The site posed a mixed chemical problem: an exposed β-strand edge with backbone hydrogen bonds to satisfy, a hydrophobic surface between that strand and a helix, and charges of both signs around the rim. It belonged to a DUF1902 domain-containing protein from Saprospirales, and the binder was a 63-residue minibinder. Every structure and every effect on binding described here came from computation, not experiment.

Target sequence: MRILGYIPHPLLKITVFKMDTRLTVKFETANCEAAFKFRADDYLQSIEDVQRLVDAPFLAAVETMVARLEQEGAQALARVIPNEPEDFEEII

Starting design: SLEELVDLILDAYAEEGGSRFEVTLPDGEIADVYARVADGTLTFTVEFDDDDFTYLEIKIKLN

Computed backbone of the complex, before any changes:
Amino acid sequence: MRILGYIPHPLLKITVFKMDTRLTVKFETANCEAAFKFRADDYLQSIEDVQRLVDAPFLAAVETMVARLEQEGAQALARVIPNEPEDFEEII
Amino acid sequence: SLEELVDLILDAYAEEGGSRFEVTLPDGEIADVYARVADGTLTFTVEFDDDDFTYLEIKIKLN
Repeated sequence: MRILGYIPHPLLKITVFKMDTRLTVKFETANCEAAFKFRADDYLQSIEDVQRLVDAPFLAAVETMVARLEQEGAQALARVIPNEPEDFEEII
Repeated sequence: SLEELVDLILDAYAEEGGSRFEVTLPDGEIADVYARVADGTLTFTVEFDDDDFTYLEIKIKLN
């Protein structure tokens, strides 16, 4: 795994790294993480290529998604997540 | 939008309660979603039907 760099952002920790033929752009907050995974090729290999991909519209969309996840996701998912009953059904 | 995708995933997960389900995107594309709960973390892996180059992994801490 090789970290290609970080994209400065006031609210998100944005890490760009490459592993073999896969390029990952990871957006993190305290409670959520969203990782977009692409195949690295001649057109998408460097931090500069990723910076062109992660433009203002893309950042705005990710910010909205993460805010939604933090605001509702944990509350809603906590209510609907089953108490691991599948362990008994699948194993037994 | 990504917000719409998250809404679709959360609604489908709540409705079906399964570890694998499909969501239909606003443009008509179908995405397969795999849900996993481990160690207090809910992970969604979103695979797009015709795209083996790109997928999205979402993790949410359940604290």

In the starting model, the binder's fourth strand paired with the target's strand through backbone hydrogen bonds to Asn31, Glu33, Ala35 and Lys37. The binder's first helix lay against the target's helix, including Met65, Arg68, Leu69 and Leu77. Each variant was built on, and compared with, the working design, meaning the best one up to that point.

## Variant 1: F53V

F53V left predicted affinity essentially unchanged and was not kept. In the loop before the binder's pairing strand, Phe53 had rested against the target's Arg39, whereas the smaller valine only grazed the target's Lys37 and Phe38. The ring's contact with arginine apparently contributed little.

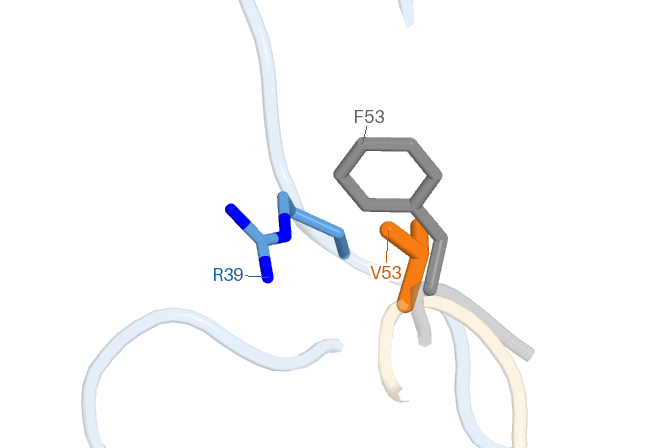
F53V beside the target's Arg39, with the old side chain in gray, the new one in orange and target residues in blue. These views use one predicted model apiece and draw its polar contacts as dashes; only those that persist from model to model count as bonds in the text.

## Variant 2: A14S

A14S performed on a par with the working design in silico and was set aside. Ala14, in the binder's first helix, had only brushed the target's Val80, and serine was similarly distant from the target's Leu77 and Val80. A hydroxyl at this fringe position found no evident partner.

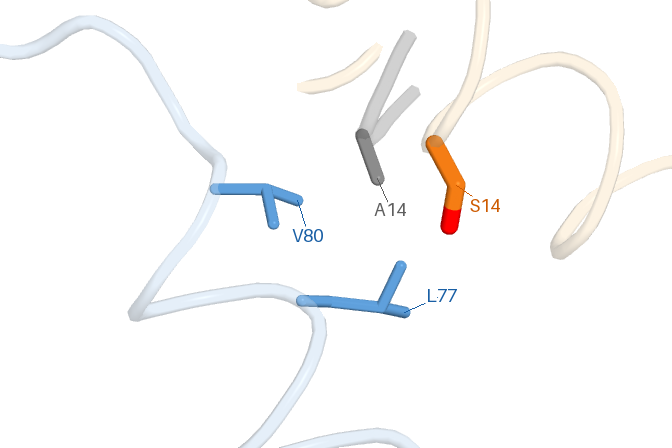
A14S with the target's Leu77 and Val80.

## Variant 3: Y55E

With Y55E, predicted affinity increased greatly. Tyr55, on the binder's pairing strand, had lain against the target's Arg22 and Lys37. Glutamate formed salt bridges with both and preserved the backbone hydrogen bond to Lys37, so the likely benefit was a negative charge placed between two positive ones. Nearby, the binder's Asp52 gained a backbone hydrogen bond to the target's Arg39, although it also approached the like-charged Asp41. This variant became the working design.

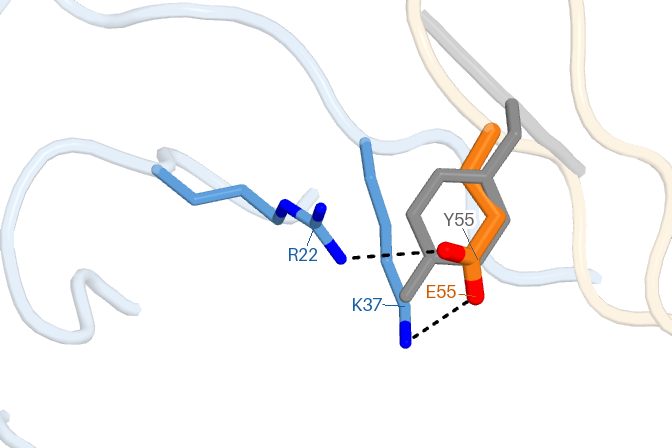
Y55E with the target's Arg22 and Lys37.

## Variant 4: F53L and I58L

Together, F53L and I58L outperformed the working design in silico, and both were carried forward. The binder's Phe53 had by now settled against the target's Phe36 and Phe38, and leucine kept both contacts. On the pairing strand, Ile58 had reached only the target's Leu69, while Leu58 also met Ala34 and Met65. Branching farther from the backbone may have let leucine fit better between the target's strand and helix. The pose also shifted, however, and neither substitution could be credited alone.

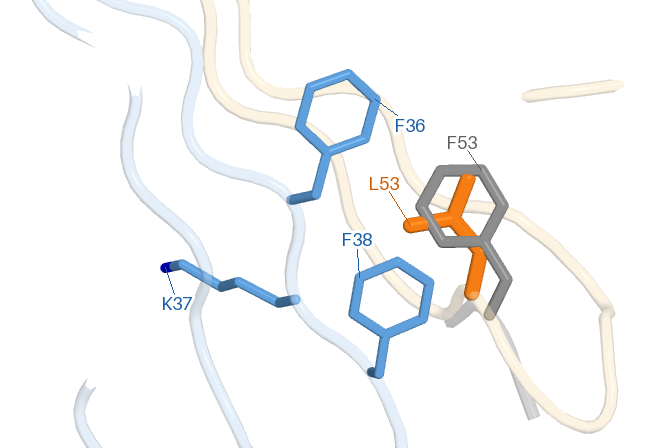
F53L with the target's Phe36, Lys37 and Phe38.

## Variant 5: L42R, E55Y and K61R

Predicted affinity decreased with L42R, E55Y and K61R, and the set was dropped. On the binder's third strand, Arg42 traded leucine's packing on the target's Leu77 for a salt bridge with Glu72, at the price of sitting near the positive Arg79. The binder's Tyr55 gave up both salt bridges to the target's Arg22 and Lys37, while Arg61 reproduced lysine's contacts with the target's Asn31. The lost bridges were a plausible cause, though position 42 may have contributed.

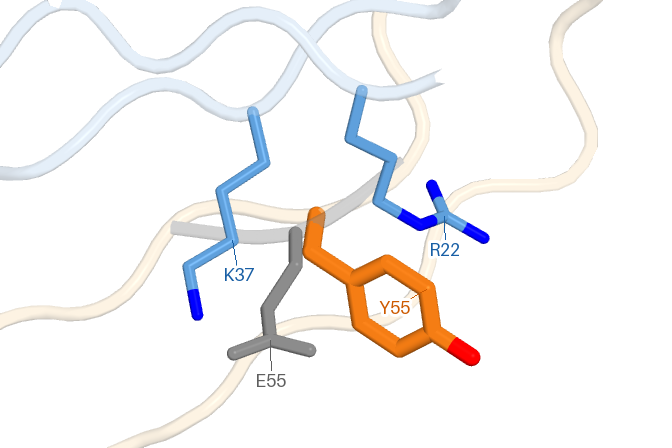
E55Y with the target's Arg22 and Lys37.

## Variant 6: L10F, D52Y and I60V

Combining L10F, D52Y and I60V made no appreciable difference in silico, so the working design stood. In the binder's helix, Phe10 added the target's Leu69 to leucine's contacts with Glu72 and Gly73. The loop residue Tyr52 removed the like-charge pairing with the target's Asp41 and packed on Phe38 and Leu44. On the pairing strand, Val60 retained the target's Cys32, Leu69 and Gly73 but lost isoleucine's reach to Asn31, Glu70 and Ala74. Gains and losses may have cancelled.

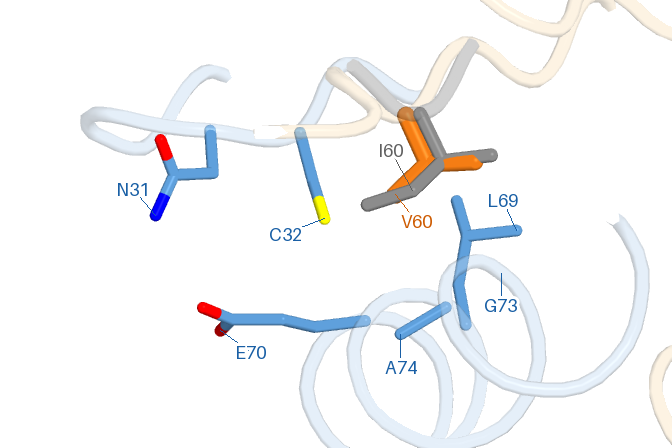
I60V with the target's Asn31, Cys32, Leu69, Glu70, Gly73 and Ala74.

## Variant 7: E55S, L56R and K61Q

The variant carrying E55S, L56R and K61Q severely underperformed in silico and was discarded. No reliable binding mode emerged, so only the old contacts offered clues. On the binder's pairing strand, serine could not replace Glu55's salt bridges, and arginine put a charge where Leu56 had covered the target's Phe36. Either could have been disruptive, and a part for Gln61, replacing the lysine beside the target's Asn31, could not be excluded.

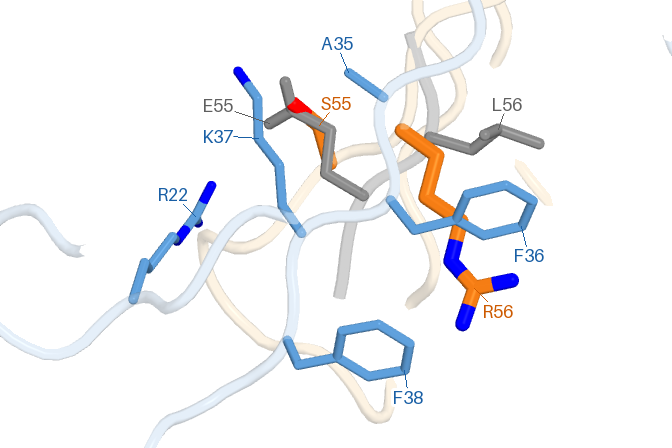
E55S and L56R laid onto the earlier design's pose, with the target's Arg22, Ala35, Phe36, Lys37 and Phe38.

## Variant 8: E55Y

On its own, E55Y decreased predicted affinity, and glutamate stayed. The binder's Tyr55 still packed on the target's Lys37 and kept the backbone hydrogen bond, but the salt bridges to Arg22 and Lys37 were gone. This single reversal supported the inference that the position benefited from charge pairing beyond simple contact.

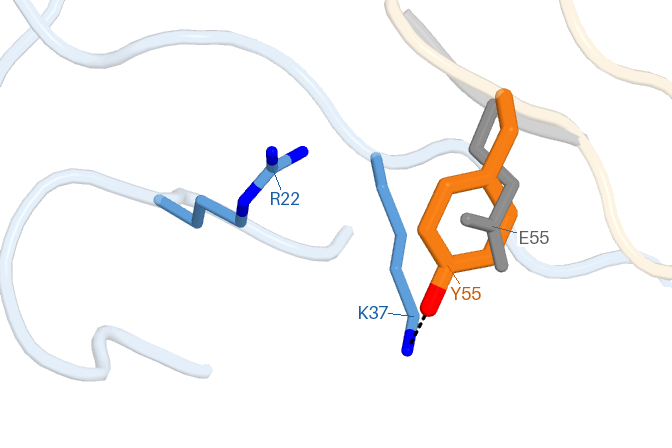
E55Y alone, with the target's Arg22 and Lys37.

## Variant 9: V6F and P26S

V6F with P26S underperformed in silico and was not adopted. In the binder's helix, Phe6 added the target's Leu69 to valine's contacts with Met65 and Arg68, but the binder's Leu58 lost Leu69 and its Leu10 lost Gly73. The ring may have displaced existing packing in this setting. Binder position 26, in a loop, had no persistent target contact with either residue, though removing proline could have affected the fold.

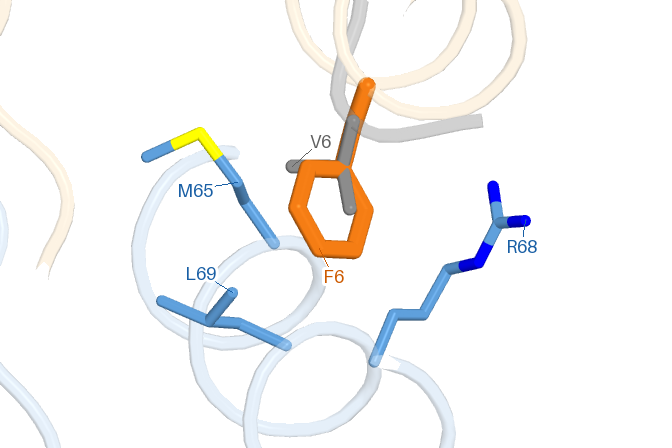
V6F with the target's Met65, Arg68 and Leu69.

## Variant 10: V6F, L10F and I60V

Predicted affinity increased when V6F, L10F and I60V were combined, giving a new working design. This time the binder's Phe6 lay against the target's Phe36, Ala61 and Met65. One helical turn along, Phe10 covered the target's Met65, Arg68, Leu69 and Glu72 and made a hydrogen bond involving backbone with Arg68. Val60 held a smaller patch than isoleucine had, comprising the target's Cys32, Leu69 and Glu70. The binder's Asp11 also gained a salt bridge with the target's Arg68, and its Tyr13 a hydrogen bond to Arg79.

All three substitutions had appeared before in variants that brought no gain. Their effect therefore seemed to depend on context, perhaps because the two rings settled the helix together.

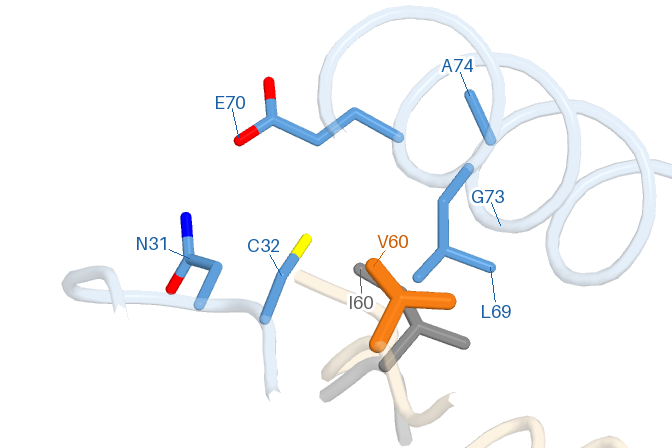
I60V with the target's Asn31, Cys32, Leu69, Glu70, Gly73 and Ala74.

## Variant 11: F6I, E55D and V60T

F6I, E55D and V60T jointly decreased predicted affinity, and none was retained. The binder's Ile6 met the target's Met65, Arg68 and Leu69 but no longer Phe36 or Ala61. Asp55, one methylene shorter than glutamate, kept the salt bridge to the target's Arg22 and lost the one to Lys37. The more polar Thr60 touched only the target's Leu69. Each looked like a possible cost, but their shares could not be separated.

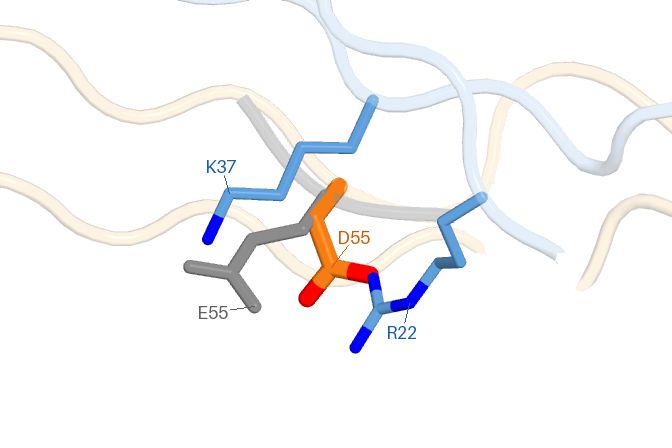
E55D with the target's Arg22 and Lys37.

## Variant 12: E29I, L56I and K61R

Predicted affinity held steady with E29I, L56I and K61R, which were not taken further. Position 29, on the binder's second strand, had no lasting target contact before or after. Ile56 covered the target's Phe36 as leucine had, and Arg61 kept the backbone hydrogen bond to the target's Asn31 while losing its packing there. Conservative exchanges on the pairing strand appeared to be tolerated at these two positions.

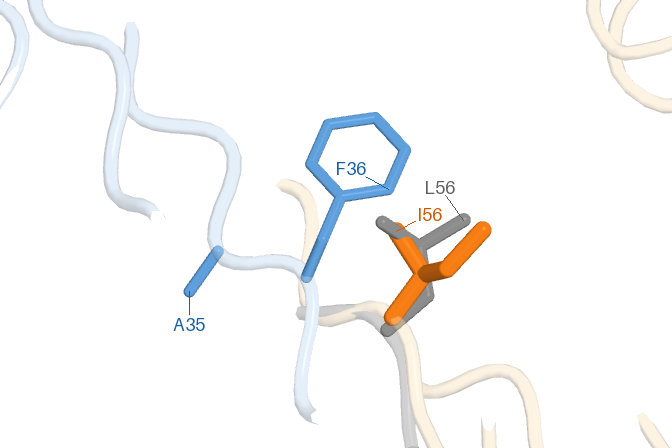
L56I with the target's Ala35 and Phe36.

## Variant 13: A14S

Tried on this newer working design, A14S was again neutral in silico and was left out. The binder's Ala14 now lay just within reach of the target's Arg68 and Glu72, and serine formed a hydrogen bond to Glu72. At the rim, such a bond probably did little more than replace one to water.

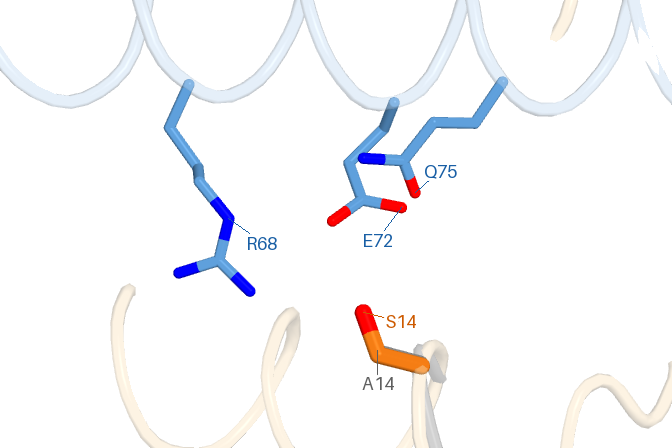
A14S with the target's Arg68, Glu72 and Gln75.

## Variant 14: L53V

L53V underperformed the working design in silico, so leucine remained. The binder's Leu53 had spanned the target's Phe36 and Phe38, but the shorter valine reached only Phe38. Valine had cost nothing in variant 1, perhaps because the phenylalanine it replaced there had not yet engaged this aromatic pair.

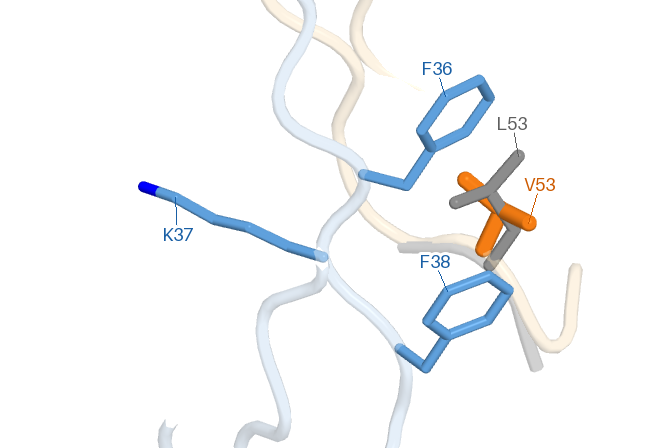
L53V with the target's Phe36, Lys37 and Phe38.

## Variant 15: L53Y

With L53Y, predicted affinity decreased, and the substitution was rejected. The binder's Tyr53 left the target's Phe36 and Phe38, lying against Arg39 and making a hydrogen bond involving backbone with Arg22. The binder's Asp51 and Asp52 both lost their hydrogen bonds to the target's Arg39. The larger, more polar side chain seemed to rearrange the loop at the expense of its hydrophobic contact.

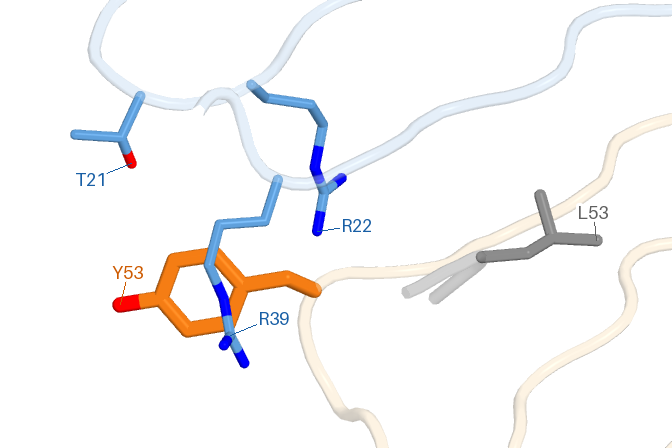
L53Y, with the old binder laid onto the new pose, beside the target's Thr21, Arg22 and Arg39.

## Variant 16: D11A and N63F

D11A with N63F caused a large decrease in predicted affinity and was not kept. Alanine removed the salt bridge from the binder's Asp11 to the target's Arg68, and the binder's Phe10 lost its hydrogen bond to that arginine, although its Asp7 picked up a bridge there. At the binder's C-terminus, Phe63 packed on the target's Leu77, which asparagine had only skimmed. The contacts did not fully explain so large a drop or show which substitution caused it.

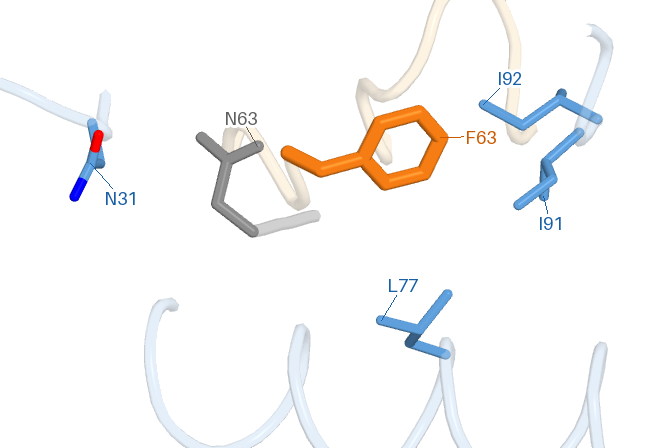
N63F with the target's Asn31, Leu77, Ile91 and Ile92.

## The overall best design

Variant 10 was the best overall, carrying V6F, L10F, F53L, Y55E, I58L and I60V. It far outperformed the starting design in silico, and its interface was modelled with confidence.

Final design: SLEELFDLIFDAYAEEGGSRFEVTLPDGEIADVYARVADGTLTFTVEFDDDDLTELELKVKLN

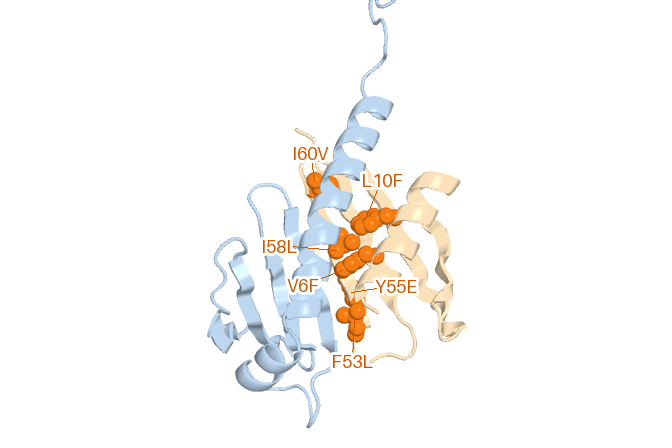
The whole final complex, with the target in pale blue, the binder in pale orange and side chains that differ from the start as orange spheres.

## What this target wanted from a binder

The predictions favored a binder strand paired with the target's edge from Asn31 to Lys37, with glutamate at binder position 55 bridging the target's Arg22 and Lys37. That was the best-supported preference, alongside leucine at binder position 53 to span the target's Phe36 and Phe38.

Hydrophobic residues carried the rest of the modelled core: leucine or isoleucine at binder position 56 over the target's Phe36, leucine at 58 against Ala34, Met65 and Leu69, and valine at 60 beside Cys32. Phenylalanines at binder positions 6 and 10 covered the surface around the target's Met65 and were favored as a set with Val60. The binder's Asp11, opposite the target's Arg68, looked worth keeping, though it was never changed alone.

The predictions argued against tyrosine at binder position 55 and against valine or tyrosine in place of Leu53. Less certainly, because other substitutions came with them, they disfavored shorter side chains at 55, a charge at 56, threonine at 60 and Phe6 without its partners. An added hydrogen bond at the rim, as from the binder's Ser14, brought no predicted benefit.